# Shaping a minibinder for fungal histone H1

How can a small protein grip a surface where long, positively charged side chains surround exposed hydrocarbon and polar amides? Covering the hydrocarbon is generally favorable, but any charge or amide that loses its water needs a new partner. This is the problem posed by a site on histone H1, a DNA-binding chromatin protein, from a fungus of uncertain classification (Fungi incertae sedis).

Target sequence, possibly a single domain: MARGSPAKSKKQASPPSHPKYEDMIRDAIVALKERKGSSRQAIKKYILNTYKLPDNAVTNNRLKLAITKGVDKGTFSFVNGKYSS

Starting binder, 93 residues: GSKRKFIGVFDIEENEIVAAYYEEDDDDDEPGVLLIGEYDRENRRLRVSVIVAEYSPELMRLAEEAVAELRRQFPDLNITTKIVTEAEYEAQQ

Predicted structure:
């Protein structure tokens, strides 16, 4: 039961439509291949388009928090206004 | 036991606070409880939507825990809270 518990009610609506936010952010940074790093707006645009996510409040705030969490734990770097992995 | 962490971001231009209540493990970066607060200048009140995937007993307990932590971090702030599902929140936007 790698995933199955009653507390994982996310499965009742539909299967996951996208990877974890951290992985999508990393994919965006790699795909954009910007020498000086990627802006948050570029990362967001790439993710919404690539994974067909809605541009709504919950999605946007989850992305914002996932980027912040990744920087906080060292998964992403924020230098000169740009994100790199 | 995992420890739980409250992560927040202020957006002063939007008059908004966004926070999440996580376990500190690395299982999932979609938090079980998402908090979006909007400051109501007229009533000098932070109105917080506490967003859960569903009204399950476990998520309701986590939501109550998140609200308690929010109030602890901001004891002098006038906070009102409303627990809603993600679907309900987006329908109201």
């Amino acid at each position: 039961m790698a995933r199955g518990s009653p507390a994982k009610s996310k499965k009742q609506a539909s299967p996951p439509s996208h990877p974890k936010y951290e992985d999508m952010i990393r994919d965006a940074i790699v795909a954009l291949k910007e020498r000086k790093g990627s802006s948050r707006q570029a990362i967001k645009k790439y993710i919404l388009n690539t994974y067909k996510l809605p541009d709504n409040a919950v999605t946007n705030n989850r992305l914002k928090l996932a980027i912040t969490k990744g920087v906080d734990k060292g998964t992403f770097s924020f230098v000169n206004g740009k994100y790199s992995s | 036991g995992s420890k739980r962490k409250f992560i927040g971001v202020f957006d002063i231009e939007e008059n908004e606070i966004v926070a999440a209540y996580y376990e500190e493990d690395d299982d999932d970066d979609e938090p079980g409880v998402l908090l979006i607060g909007e400051y109501d200048r007229e009533n000098r009140r932070l109105r917080v939507s506490v967003i859960v995937a569903e009204y399950s007993p476990e998520l309701m307990r986590l939501a109550e825990e998140a609200v308690a932590e929010l109030r602890r971090q901001f004891p002098d702030l006038n906070i009102t809270t409303k627990i809603v599902t993600e679907a309900e929140y987006e329908a109201q936007q």

All structures and outcomes here are computed predictions of the interface, and none has been checked by experiment.

The starting binder lays its strands across the target's Asn61, Lys64, Leu65, Thr68 and Lys69. An acidic loop meets the target around Tyr21, and the binder's second helix sits by target Val58. Each round makes one mutation in the working design, meaning the best binder so far.

## Round 1: lysine 3 to arginine

What follows from exchanging one positive side chain for another in a loop?

Result: The design ranks about the same, and lysine stays. Neither residue holds a lasting contact with the target. Elsewhere, binder Glu30 comes to rest against target Arg62, without evident benefit.

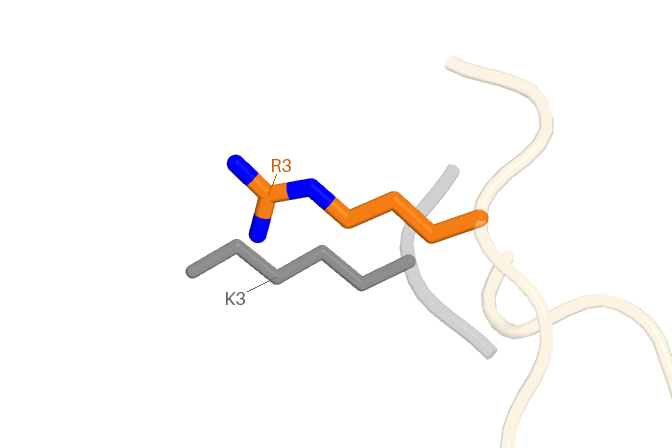
Lysine 3 (gray) to arginine (orange), with no target residue (blue in other close-ups) near enough to draw. The close-ups each come from a single predicted structure, whose polar contacts are dashed; the description keeps to bonds found in a majority of the models.

## Round 2: lysine 5 to arginine

Does the same exchange matter on the first strand?

Result: It is predicted to be harmless, but is not adopted. Arginine offers more hydrogen-bond donors than lysine, yet neither engages the target steadily from here.

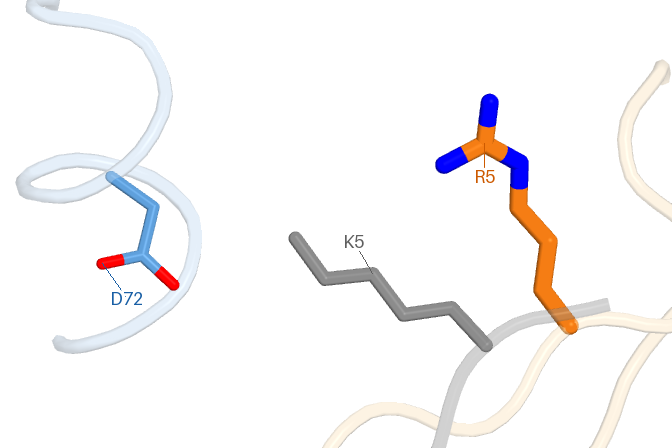
Lysine 5 to arginine, with target Asp72.

## Round 3: aspartate 11 to isoleucine

What happens when a first-strand acid becomes a branched hydrocarbon?

Result: The ranking is essentially unchanged, so aspartate remains. Its salt bridge to target Lys64 gives way to packing against that lysine, which binder Val9 stops touching. Lysine has a hydrocarbon stem beneath its charge, so one kind of contact may substitute for the other.

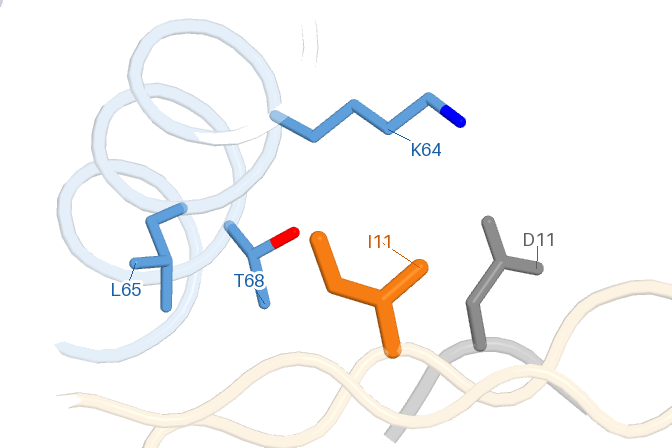
Aspartate 11 to isoleucine, with the old binder overlaid on the new pose beside target Lys64, Leu65 and Thr68.

## Round 4: valine 18 to serine

How does a small hydroxyl side chain fare on the second strand?

Result: The modelled interface improves greatly, and Ser18 enters the working design. Like valine, serine lies against target Asn61 and Leu65, but it also hydrogen bonds to Asn61. It plausibly gives that amide a partner while taking little room. Binder Leu34 also gains packing with target Asn61, and binder Glu30 with target Arg62.

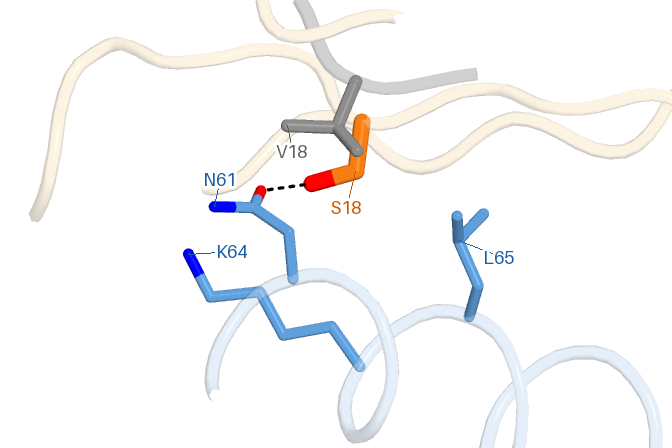
Valine 18 to serine, with target Asn61, Lys64 and Leu65.

## Round 5: leucine 34 to glutamine

What does an amide do in place of this third-strand hydrocarbon?

Result: The design ranks far worse, and leucine is kept. Leucine touches target Val58 and Asn61, whereas glutamine hydrogen bonds to Asn61 and loses Val58. The salt bridge from binder Glu30 to target Arg62 also goes. The new bond apparently cannot repay these losses.

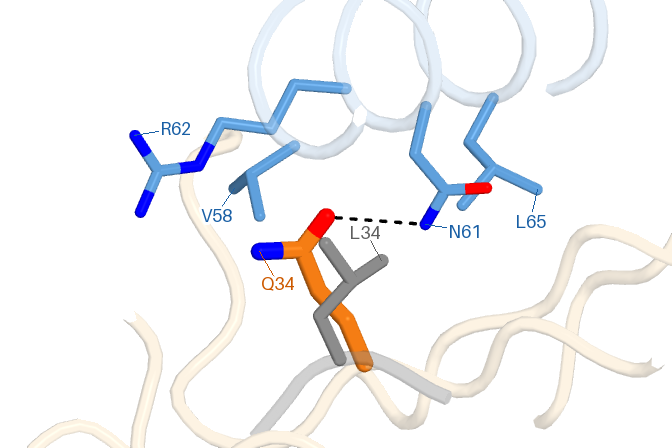
Leucine 34 to glutamine, with target Val58, Asn61, Arg62 and Leu65.

## Round 6: alanine 19 to glutamine

How does the second strand respond to a longer, polar residue here?

Result: The mutation is predicted to be very harmful and is discarded. Both residues only graze target Leu65, so local contacts do not explain the drop. The effect may be indirect, since binder Glu30 loses its packing and salt bridge with target Arg62.

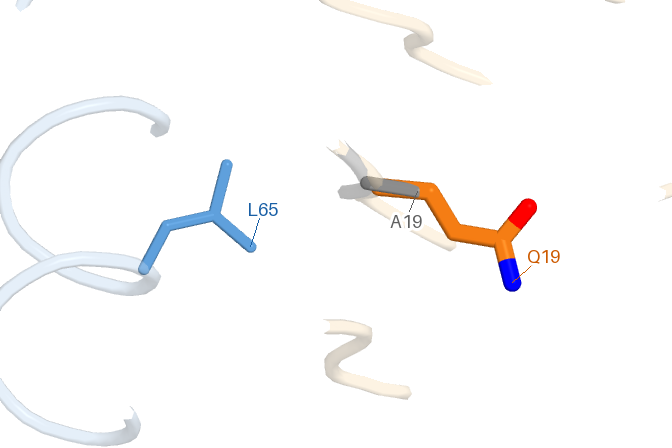
Alanine 19 to glutamine, with target Leu65.

## Round 7: alanine 20 to glycine

What comes of removing a methyl group from the second strand?

Result: The modelled interface holds about level, and alanine stays. Either residue merely brushes target Leu65, suggesting that the methyl contributes little. Packing of binder Val9 with target Lys64, and binder Asp27 with target Lys20, disappears at no clear cost.

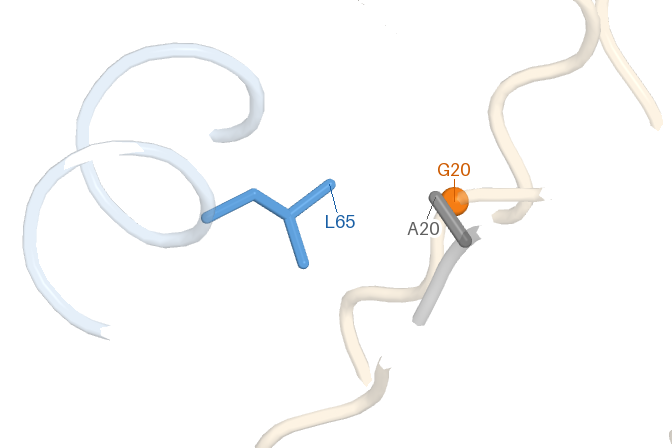
Alanine 20 to glycine, with target Leu65.

## Round 8: tyrosine 22 to tryptophan

How does a larger aromatic ring perform on this strand?

Result: The modelled interface deteriorates sharply, so tyrosine is retained. Tyrosine rests on target Leu65 and Lys69, while tryptophan keeps only Lys69. The binder shifts position, and its Asp11 loses a salt bridge to target Arg40. The fused rings probably cannot fit the original arrangement.

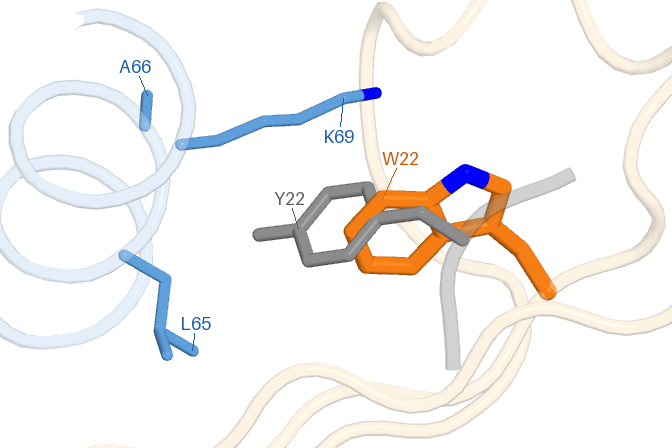
Tyrosine 22 to tryptophan, with target Leu65, Ala66 and Lys69.

## Round 9: glutamate 30 to glutamine

What if this loop residue keeps its shape but becomes neutral?

Result: The design ranks worse, and glutamate stays. Glutamine still touches target Tyr21, but gives up the hydrogen bond to target His18 and both the packing and salt bridge with target Arg62. Because the side chains are similar in size, the negative charge is the likely difference.

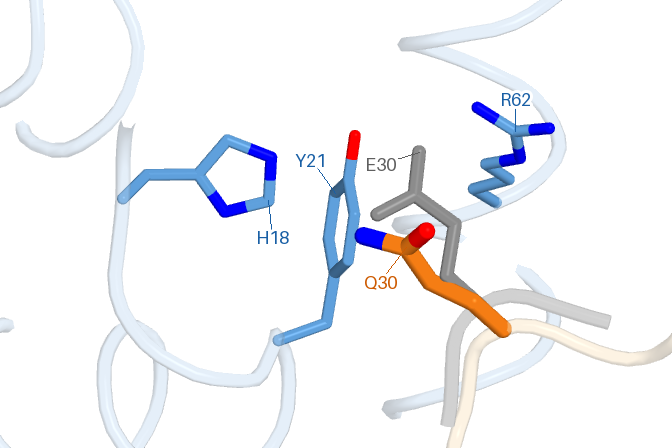
Glutamate 30 to glutamine, with target His18, Tyr21 and Arg62.

## Round 10: alanine 20 to leucine

What does extra hydrocarbon bring to this second-strand position?

Result: It is predicted to be harmful and is dropped. Leucine makes scarcely any contact with target Leu65, just like alanine. Despite some new packing elsewhere, binder Ser18 leaves target Leu65, binder Asp11 loses target Arg40, and binder Asp29 loses its bond to the backbone of target Tyr21. Since glycine is tolerated, added bulk seems to be the trouble.

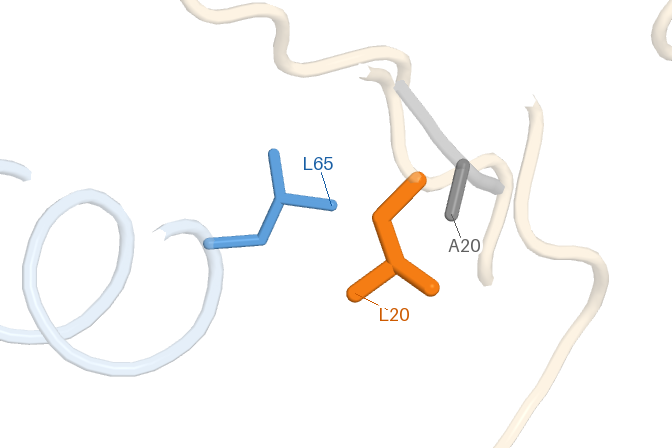
Alanine 20 to leucine, with target Leu65.

## Round 11: serine 18 to phenylalanine

How does an aromatic ring compare with the hydroxyl?

Result: Phenylalanine ranks far worse, and serine remains. The ring reaches target Lys64 as well as Asn61 and Leu65, but the hydrogen bond to Asn61 is gone. Binder Val9 and Glu16 lose their contacts with target Lys64, which suggests that the ring crowds its neighbors.

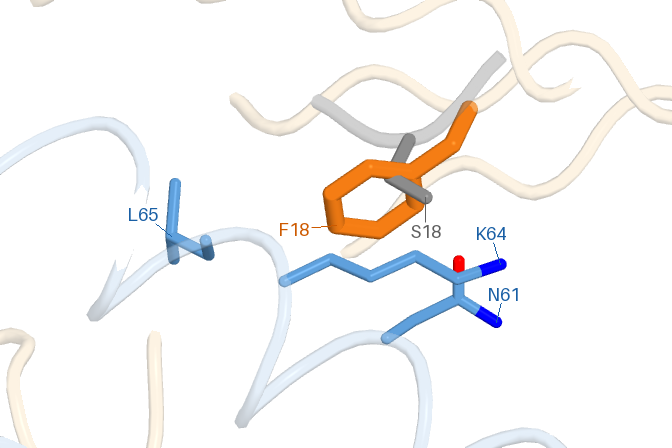
Serine 18 to phenylalanine, with target Asn61, Lys64 and Leu65.

## Round 12: serine 18 to asparagine

What about a different hydrogen-bonding group at the same place?

Result: The modelled interface deteriorates greatly, and serine is kept. Asparagine still bonds to and touches target Asn61, but loses target Leu65. Salt bridges from binder Asp11 to target Arg40 and binder Glu30 to target Arg62 also break. Hydrogen bonding alone appears insufficient, and serine's compactness probably matters too.

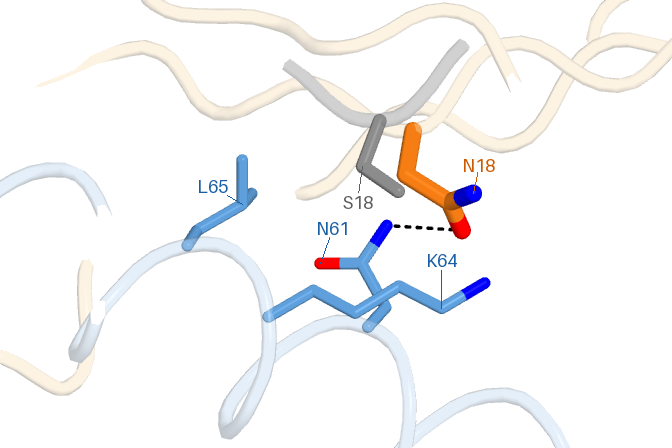
Serine 18 to asparagine, with target Asn61, Lys64 and Leu65.

## Round 13: glycine 8 to alanine

What comes of adding a methyl group to the first strand?

Result: The mutation is predicted to be helpful, and Ala8 joins Ser18 in the working design. Glycine skims target Leu65 and Thr68, while alanine has no persistent target contact, so the benefit looks indirect. Alanine's more restricted backbone may steady the sheet. Consistent with that, binder Ile7 gains packing with target Leu65, and binder Glu16 gains a hydrogen bond to target Asn61.

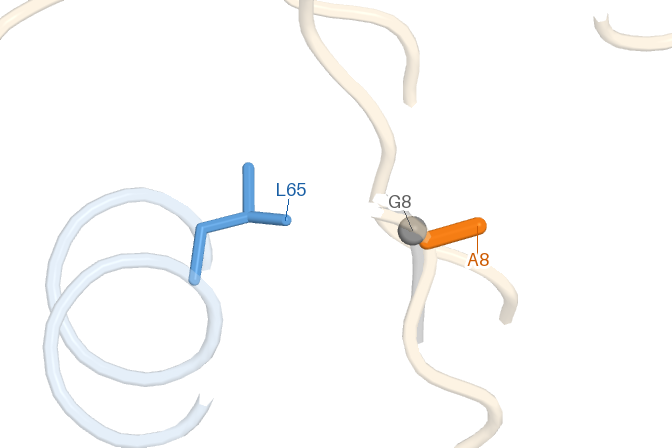
Glycine 8 to alanine, with target Leu65.

## Round 14: glutamate 90 to leucine

Does it matter whether this second-helix residue is acidic or nonpolar?

Result: The two rank about equally, and glutamate stays. Leucine preserves the packing against target Asn56 and Val58 without the hydrogen bond to the Val58 backbone. That bond therefore seems dispensable when the packing survives.

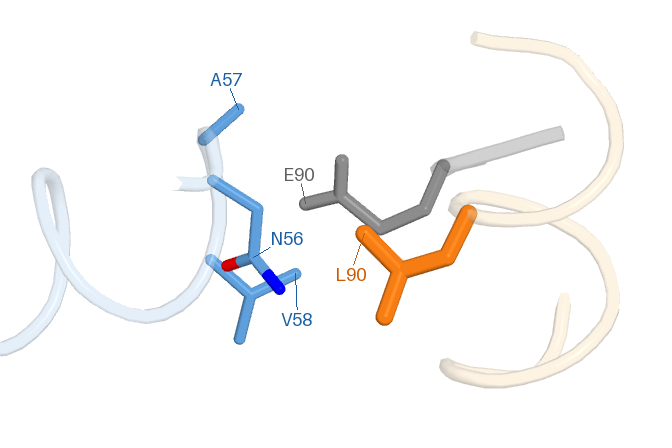
Glutamate 90 to leucine, with target Asn56, Ala57 and Val58.

## Round 15: tyrosine 55 to arginine

What happens when a loop aromatic becomes positively charged?

Result: The change is predicted to be harmless and is not carried forward. Neither side chain makes sustained contact, so the added charge is probably too distant to trouble this basic target.

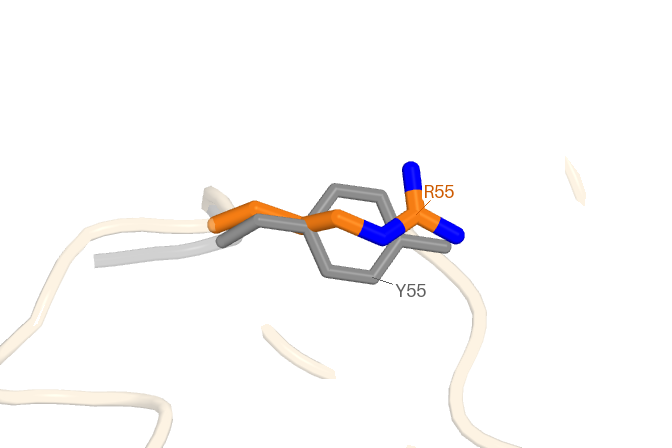
Tyrosine 55 to arginine, with no target residue near enough to draw.

## Round 16: serine 18 to methionine

How does a flexible, nonpolar chain fare in serine's place?

Result: It is predicted to be strongly harmful, so serine stays. Like phenylalanine, methionine contacts target Asn61, Lys64 and Leu65 without the hydrogen bond. Binder Ile7 loses target Leu65, and binder Asp11 loses its bridge to target Arg40. Flexibility does not appear to make up for the bulk and missing hydroxyl.

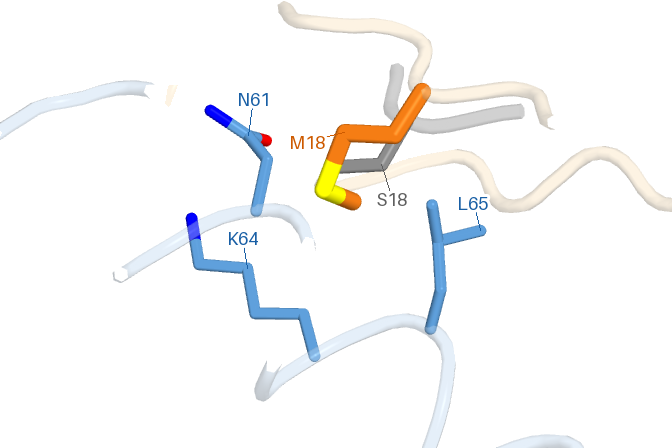
Serine 18 to methionine, with target Asn61, Lys64 and Leu65.

## Round 17: alanine 53 to lysine

What does a long, basic side chain do in this loop?

Result: The ranking hardly moves, and alanine is retained. Alanine sits against target Pro6, whereas lysine only glances off target Arg62. Binder Glu14 also loses its salt bridge to target Lys64, so neither lost contact looks essential.

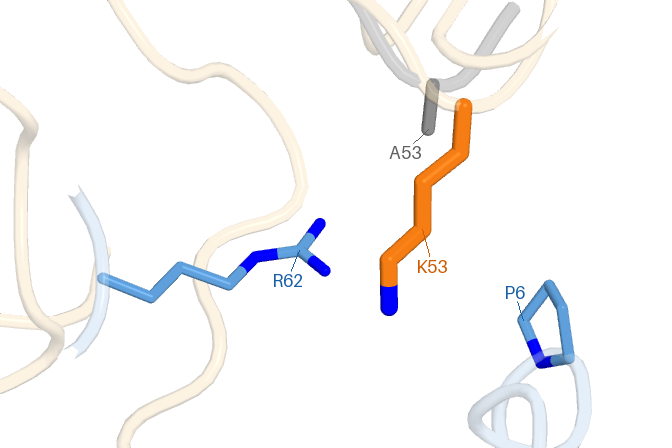
Alanine 53 to lysine, with target Pro6 and Arg62.

## Round 18: aspartate 11 to threonine

How does a neutral hydroxyl compare with this first-strand acid?

Result: Threonine ranks worse, and aspartate is kept. Aspartate now bridges to target Arg40 and Lys64 and lies against the latter, while threonine only hydrogen bonds to Lys64. Binder Ile7, Glu14 and Glu16 lose contacts too. Isoleucine may have been tolerated because it supplied packing, or because that earlier design had no Arg40 bridge to lose.

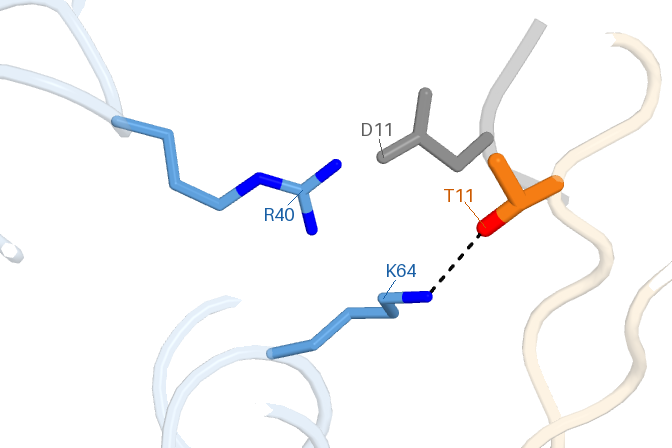
Aspartate 11 to threonine, with target Arg40 and Lys64.

## Round 19: isoleucine 7 to histidine

What follows when a polar ring replaces this first-strand hydrocarbon?

Result: The modelled interface deteriorates, and isoleucine remains. Histidine keeps the contacts with target Leu65 and Lys69 and adds a hydrogen bond to target Thr68. However, binder Tyr22 loses target Leu65, and binder Glu16 and Leu34 lose target Asn61. The ring may unsettle the sheet's fit by more than its new bond repays.

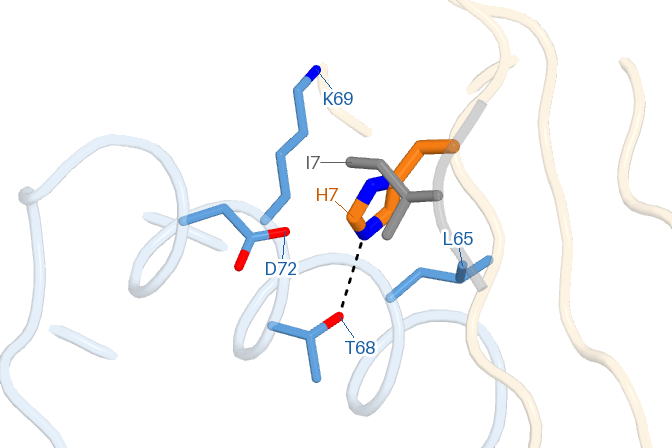
Isoleucine 7 to histidine, with target Leu65, Thr68, Lys69 and Asp72.

## The final design: valine 18 to serine and glycine 8 to alanine

The best design overall carries these two mutations. It ranks far better than the start, and its interface is predicted with confidence.

Final sequence: GSKRKFIAVFDIEENEISAAYYEEDDDDDEPGVLLIGEYDRENRRLRVSVIVAEYSPELMRLAEEAVAELRRQFPDLNITTKIVTEAEYEAQQ

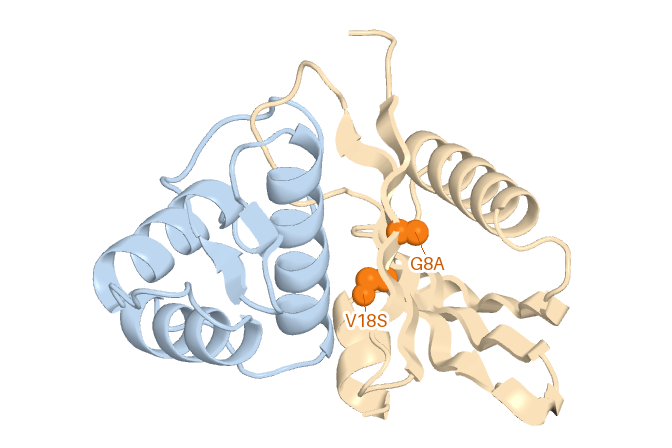
The final complex, with the target pale blue, the binder pale orange, and the side chains of binder Ala8 and Ser18 as orange spheres.

## What this target wants from a binder

At the center, the predictions favor a small hydrogen-bonding residue at binder position 18, facing target Asn61 and Leu65. Serine far outranks valine, asparagine, methionine and phenylalanine. Around it they favor well-fitted packing: binder Ile7 and Tyr22 against target Leu65 and Lys69, and binder Leu34 against target Val58 and Asn61. Alanine is preferred to glycine at binder position 8, perhaps as support for the sheet.

Toward the edges, the predictions favor acids paired with the target's bases, especially binder Glu30 with target Arg62 and, in the final design, binder Asp11 with target Arg40 and Lys64. Binder Asp29, Glu86 and Tyr89 also make contacts, though no mutation tests their importance. Binder positions 3, 5, 53, 55 and 90 tolerate the substitutions tried.

The predictions disfavor the larger side chains tried at binder positions 18, 19, 20 and 22, neutralizing Glu30, and trading the hydrocarbons at 7 and 34 for polar groups. On this surface, a new hydrogen bond is expected to help only when the surrounding packing and salt bridges survive.